A phenylalanine on a strand of the target, the actinomycete NADH-FMN oxidoreductase RutF, offered its aromatic ring to a site that also held a second phenylalanine and an arginine. Variants of a 79-residue minibinder were compared at this site, each against the best design so far, called the baseline. All structures and changes in binding were computed, not measured.

Target sequence: MIRMQQVLTTQQLRQAFGAFPSGVAAICARIDREPVGMAASSFTSVSIEPPLVSVCIQKTSSTWPVLRESKRLGLSVMSQWQDVACRQLASKDGNRFAEIEWDAGPHDSIFVRGSSAWMEVSLYDEVEAGDHLIALLEVHGLDISPHTPPLIFHASKFRKIALTLDEERHTDAEQW

Starting binder: RRMSPEQRERLLAAARASLEEVEARASPVQGLSADELVAELERRLDEDPEDPEGAFAAFFLDYGQFDDDVSRMMARVFN

Predicted starting complex, target first:
Amino acid sequence: MIRMQQVLTTQQLRQAFGAFPSGVAAICARIDREPVGMAASSFTSVSIEPPLVSVCIQKTSSTWPVLRESKRLGLSVMSQWQDVACRQLASKDGNRFAEIEWDAGPHDSIFVRGSSAWMEVSLYDEVEAGDHLIALLEVHGLDISPHTPPLIFHASKFRKIALTLDEERHTDAEQW
Amino acid sequence: RRMSPEQRERLLAAARASLEEVEARASPVQGLSADELVAELERRLDEDPEDPEGAFAAFFLDYGQFDDDVSRMMARVFN
């Protein structure tokens, strides 16, 4: 007989949700000439036609109300080298400690350098979902770095994927 | 690397201020008060004392507040 936990605390839900491994997406734009950004582990592809992705955003976010007003947003799929860089999305200091640099797109979208993929997106729709909004984002452009291994979020920890010996030998070989 | 007691105090104070501001502006985050969230952060820091930056960032990623304010907090505490 299968017995399941019937009293669902926030911590137990976080544990259960964390059992599903995810990536980390940074969502950024330049607002009043300043880079503004947030990160989410809830990125999902949604549709090919039209090209849609989603992220789930807390209704209590103070950053999303600002970002959602931008015509374009830059979405960066974070690489395994960027677990610390998630904290430096809009570093004011610009020093060597903040090794991740930004590129600006044509509509004030902001992209994190060294990421596994970039997507220029715009807000398509928002769906209320309990204490979150599901932000549906339409993709207008993309740039993929297929040999850049992704950052993994699992069990509330940042992790790396394991590569086979063959993958380690061919990670930089697009021509293959 | 482990935090000094002073770094830990500054980190928790900054996190508490941020979480209290969210609570005051809106409702408790995911059904937890700022006090409960700080207690959870303390628990995570204690579980992973060799990687406090990672534990801090993971905490805010779970609770949906990982943005440029979090980045500034980390830089001020761990620089």
């Amino acid at each position: 007989m299968i017995r399941m936990q019937q009293v669902l605390t926030t911590q137990q839900l976080r544990q259960a949700f964390g059992a599903f491994p995810s990536g980390v997406a940074a969502i950024c734009a330049r607002i009043d000439r300043e880079p503004v950004g947030m990160a989410a582990s809830s990125f999902t592809s949604v549709s090919i036609e039209p090209p849609l992705v989603s992220v789930c955003i807390q209704k209590t976010s103070s950053t999303w109300p600002v970002l959602r007003e931008s015509k374009r947003l830059g979405l960066s799929v974070m690489s395994q080298w960027q677990d610390v860089a998630c904290r430096q999305l809009a570093s004011k200091d610009g020093n060597r400690f903040a090794e991740i640099e930004w590129d600006a797109g044509p509509h004030d979208s902001i992209f994190v350098r060294g990421s596994s993929a970039w997507m220029e997106v715009s807000l398509y729709d928002e769906v209320e979902a309990g204490d979150h909004l599901i932000a549906l984002l339409e993709v207008h452009g993309l740039d993929i770095s297929p040999h850049t291994p992704p950052l993994i979020f699992h069990a509330s920890k940042f992790r790396k994927i394991a590569l086979t010996l063959d993958e380690e030998r061919h990670t930089d070989a697009e021509q293959w | 690397r482990r935090m000094s007691p002073e770094q830990r105090e500054r980190l928790l104070a900054a996190a508490r201020a941020s979480l209290e501001e969210v609570e005051a502006r809106a409702s408790p985050v995911q059904g937890l008060s700022a006090d409960e969230l700080v207690a959870e952060l303390e628990r995570r820091l204690d579980e992973d004392p060799e990687d406090p930056e990672g534990a801090f960032a993971a905490f805010f990623l779970d609770y949906g507040q990982f943005d440029d304010d979090v980045s500034r907090m980390m830089a001020r505490v761990f620089n």

## Trial 1: Asp67

The first mutation put leucine in place of Asp67, a binder loop residue that touched target Met38 and hydrogen-bonded to target Thr63. With leucine, predicted binding weakened. No reliable pose emerged, but leucine's side chain cannot supply that hydrogen bond, a plausible cause.

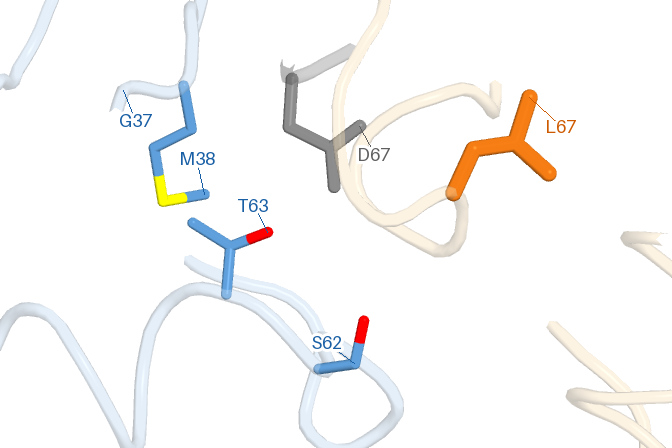
Leucine (orange) in place of Asp67 (gray), overlaid on the earlier pose beside target Met38 and Thr63 (blue). Throughout, dashed lines are the polar contacts of just the one model drawn; the discussion ignores those that don't recur across predictions.

## Trial 2: Asp62

Glutamine was tried in place of Asp62, which lay in the binder's third helix against target Arg14 and Phe153 and hydrogen-bonded to target Ser156. For predicted binding, the mutation was harmful. The complex was uncertain, though losing a negative charge beside arginine may have mattered.

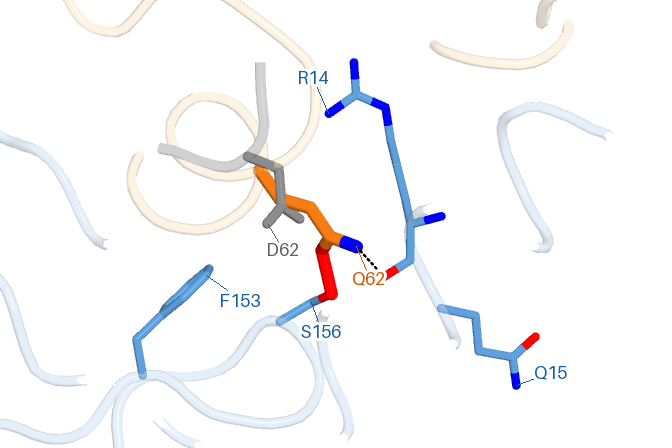
Glutamine in place of Asp62, with target Arg14, Phe153 and Ser156.

## Trial 3: Leu32 and Ala58

Isoleucine went in place of both Leu32, a loop residue touching target Thr10, and Ala58, a third-helix residue touching target Phe153. The variant's modelled binding was judged worse than the baseline's. It could not be placed with confidence. Branching near the backbone may have fitted poorly at either position.

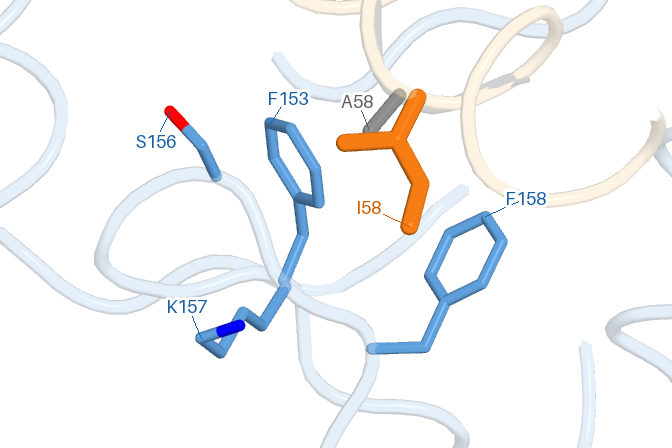
Isoleucine in place of Ala58, with target Phe153 and Phe158.

## Trial 4: Leu32 and Leu61

Tyrosine in place of Leu32, beside target Thr10, accompanied lysine in place of Leu61. From the third helix, Leu61 had contacted target Val24, Ala39, Ala40, Ser41, Phe153 and Phe158. With this pair, computed binding fell, and no dependable pose remained. A charge in that largely nonpolar pocket was probably costly, although tyrosine may have contributed.

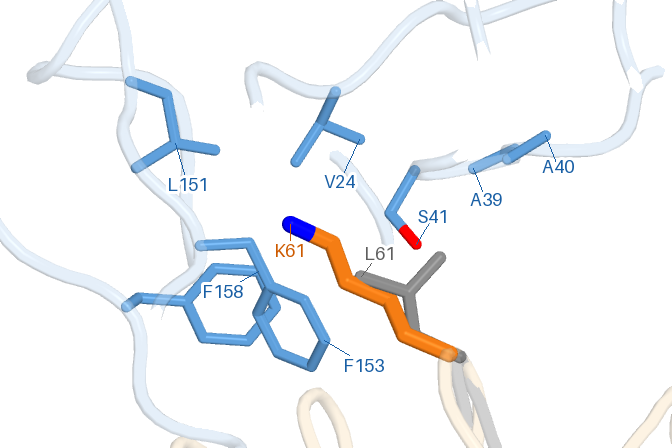
Lysine in place of Leu61, overlaid on the earlier pose among target Val24, Ala39, Phe153 and Phe158.

## Trial 5: Phe56 and Asp68

This variant had alanine in place of Phe56, in the third helix, and threonine in place of Asp68, in the fourth. Phe56 had made no lasting target contact, while Asp68 had shared a backbone hydrogen bond with target Gly37. The combination benefited predicted binding and became the baseline.

Thr68 kept that bond and added packing against target Val36, Gly37 and Leu89, whereas Ala56 remained disengaged. Threonine's methyl group may have suited this nonpolar patch, but neither mutation was tested alone.

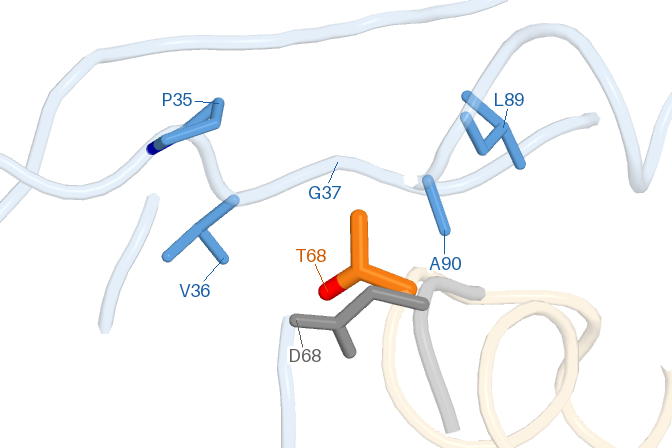
Threonine in place of Asp68, with target Val36, Gly37 and Leu89.

## Trial 6: Asp62

Alanine was put in place of Asp62, whose contacts now included a salt bridge to target Arg14. Modelled binding was judged worse. Ala62 retained a backbone hydrogen bond to target Arg14 and contact with target Phe153, but lost the salt bridge and its bond to target Ser156. Other contacts shifted too, yet the results with glutamine and alanine both pointed to the value of the carboxylate.

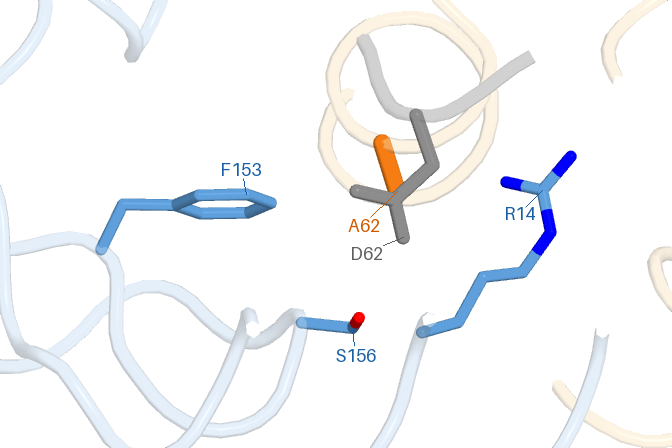
Alanine in place of Asp62, with target Arg14, Phe153 and Ser156.

## Trial 7: Leu61 and Phe66

Isoleucine in place of Leu61, the pocket residue, was paired with tyrosine in place of Phe66. That loop phenylalanine had touched target Ala39 and Ala85, bonding backbone to backbone with the former. With both mutations, predicted binding declined.

Tyr66 kept the backbone bond, hydrogen-bonded to target Cys86 and reached target Leu89. Ile61 touched only the two target phenylalanines, losing target Ala39, Ala40 and Ser41. Poorer filling of the pocket may have outweighed tyrosine's new contacts, though the effects were not separated.

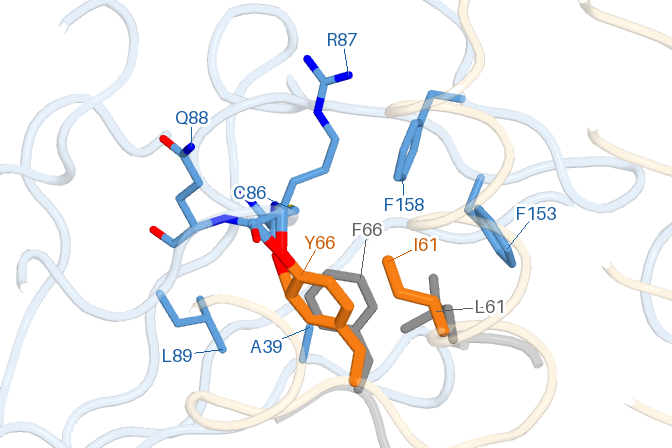
Isoleucine in place of Leu61 and tyrosine in place of Phe66, with target Ala39, Cys86, Phe153 and Phe158.

## Trial 8: Asp62 and Phe66

Histidine went in place of Asp62, the partner of target Arg14 and Ser156, and tryptophan in place of Phe66, beside target Ala39 and Ala85. For computed binding, the pair was severely harmful. No trustworthy pose was found. The larger ring at position 66 may have compounded the loss of the carboxylate.

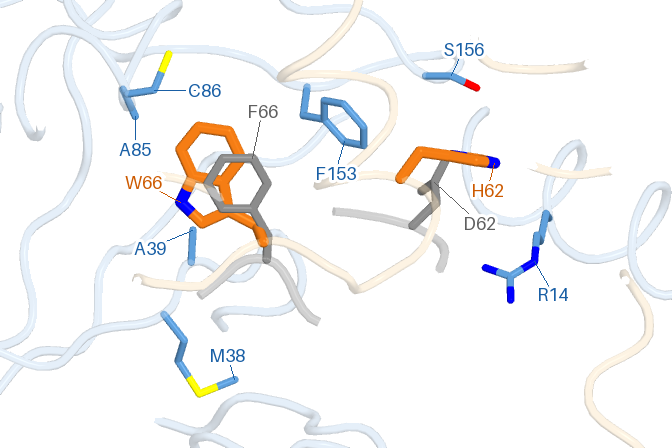
Histidine in place of Asp62 and tryptophan in place of Phe66, with target Arg14, Ala39, Ala85 and Ser156.

## Trial 9: Ser27

Glycine was tried in place of Ser27, a loop residue without persistent target contacts. The variant was predicted to bind better and was carried forward. Glycine made no steady contact either, but binder Ala26 now met target Thr60, while binder Gln65 left target Ser61. Glycine's backbone freedom may have let the loop settle more favorably.

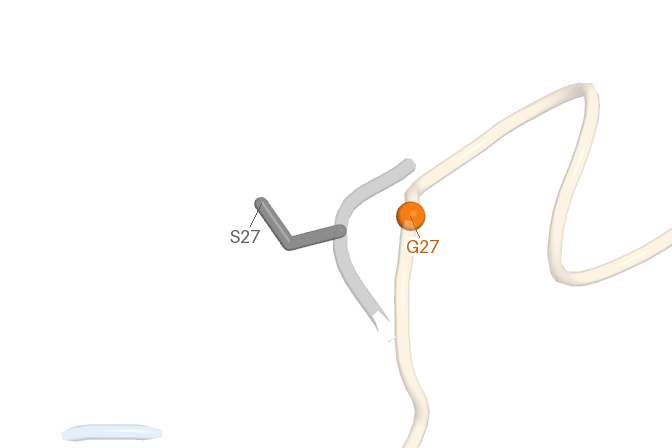
Glycine in place of Ser27, with no target residue near enough to show.

## Trial 10: Leu61

Lysine in place of Leu61 was now tested alone, in the pocket lined by target Val24, Phe153 and Phe158. With lysine, predicted binding weakened sharply, leaving no reliable pose. Burying a charge without a partner sacrifices its favorable interactions with water, which probably explained the loss.

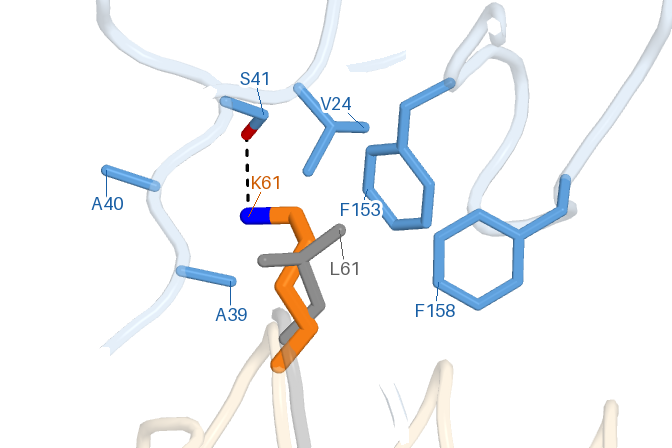
Lysine in place of Leu61, with target Val24, Ala39, Phe153 and Phe158.

## Trial 11: Arg25

Lysine went in place of Arg25, which reached from the first helix to hydrogen-bond with the backbone of target Thr60. For modelled binding, the exchange was inconsequential, and arginine stayed. Lys25 held no lasting contact, suggesting that the bond had contributed little.

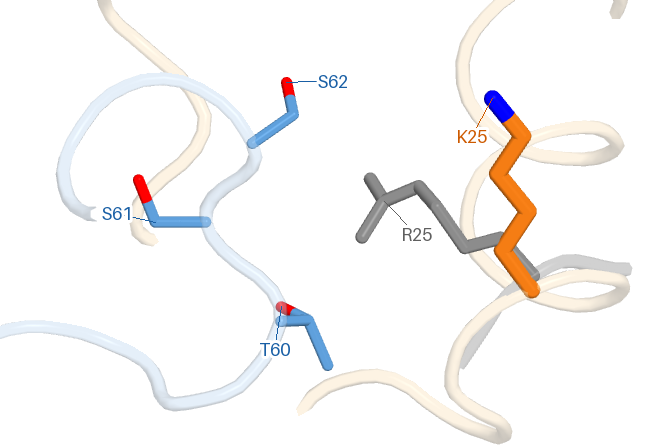
Lysine in place of Arg25, with target Thr60, Ser61 and Ser62.

## Trial 12: Arg25 and Gln30

Serine in place of Arg25, the partner of target Thr60, came with asparagine in place of Gln30, a loop residue hydrogen-bonded to target Thr10, Arg14 and Gln58. Predicted binding was judged about equivalent, so the baseline stood.

Ser25 was disengaged, while Asn30 bonded to target Arg14, Gln58 and Asp131. Binder Asp62 lost its salt bridge, and binder Tyr63 its bond to target Gln58. The new bond may have compensated, or the salt bridge may have been only part of Asp62's value.

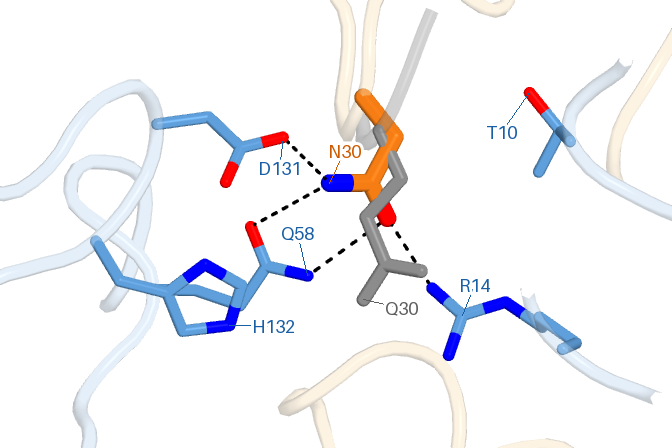
Asparagine in place of Gln30, with target Thr10, Arg14, Gln58 and Asp131.

## Trial 13: Arg44

Leucine was put in place of Arg44, a second-helix residue that only grazed target Ser156. With leucine, computed binding weakened. Leu44 had no steady target partner, and binder Phe66 gained contact with target Ala85. These small changes did not explain the result.

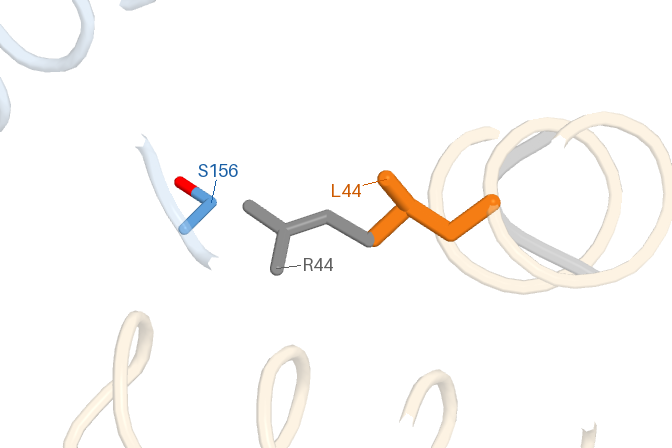
Leucine in place of Arg44, with target Ser156.

## Trial 14: Val22

Threonine went in place of Val22, a first-helix residue in marginal contact with target Thr60. For predicted binding, the mutation was beneficial, and it joined the baseline. Thr22 now rested against that target threonine. Similar to valine in shape but bearing a hydroxyl, it may have better suited this polar loop, although no hydrogen bond appeared.

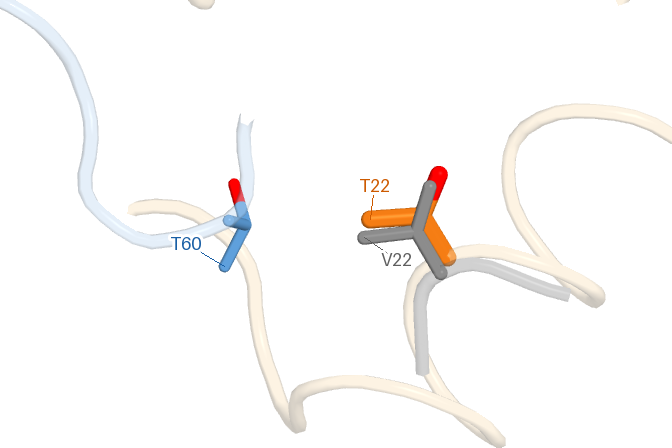
Threonine in place of Val22, with target Thr60.

## Trial 15: Asp67

Alanine was tried in place of Asp67, which still touched target Met38 and bonded to target Thr63. Modelled binding was judged far worse. The binder shifted, Ala67 made no stable contact, and its neighbors Phe66 and Thr68 lost their backbone bonds to target Ala39 and Gly37. Together with the leucine result, this suggested that aspartate's polar contact held the whole segment in register.

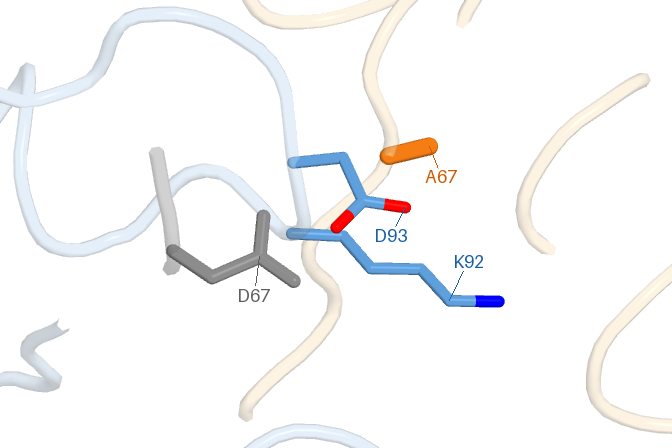
Alanine in place of Asp67, with the earlier binder overlaid on the new pose near target Lys92 and Asp93.

## The resulting design

The best design, from trial 14, carried threonine in place of Val22, glycine in place of Ser27, alanine in place of Phe56 and threonine in place of Asp68. It was predicted to bind far better than the start, through a confidently modelled interface.

Final binder: RRMSPEQRERLLAAARASLEETEARAGPVQGLSADELVAELERRLDEDPEDPEGAAAAFFLDYGQFDTDVSRMMARVFN

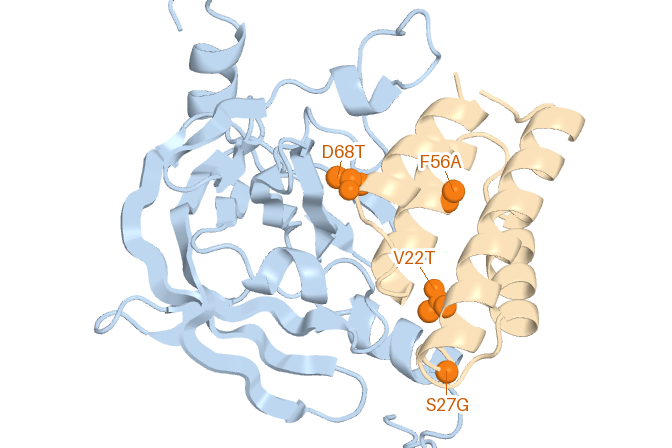
The final complex, with the target pale blue, the binder pale orange and the mutated side chains as orange spheres.

The predictions favored an interface built on three binder residues: leucine at 61 filling the pocket by target Phe153 and Phe158, aspartate at 62 facing target Arg14 and Ser156, and aspartate at 67 bonding to target Thr63. On either side of Asp67, phenylalanine at 66 and threonine at 68 paired with the target's backbone, although replacements at 66 were tested only alongside other mutations, and Thr68 arrived with Ala56. At the rim, the predictions preferred threonine at 22, glycine at 27 and arginine over leucine at 44, while tolerating other polar residues at 25 and 30. Above all, they argued against placing a charge in the leucine pocket or removing the carboxylate at either 62 or 67.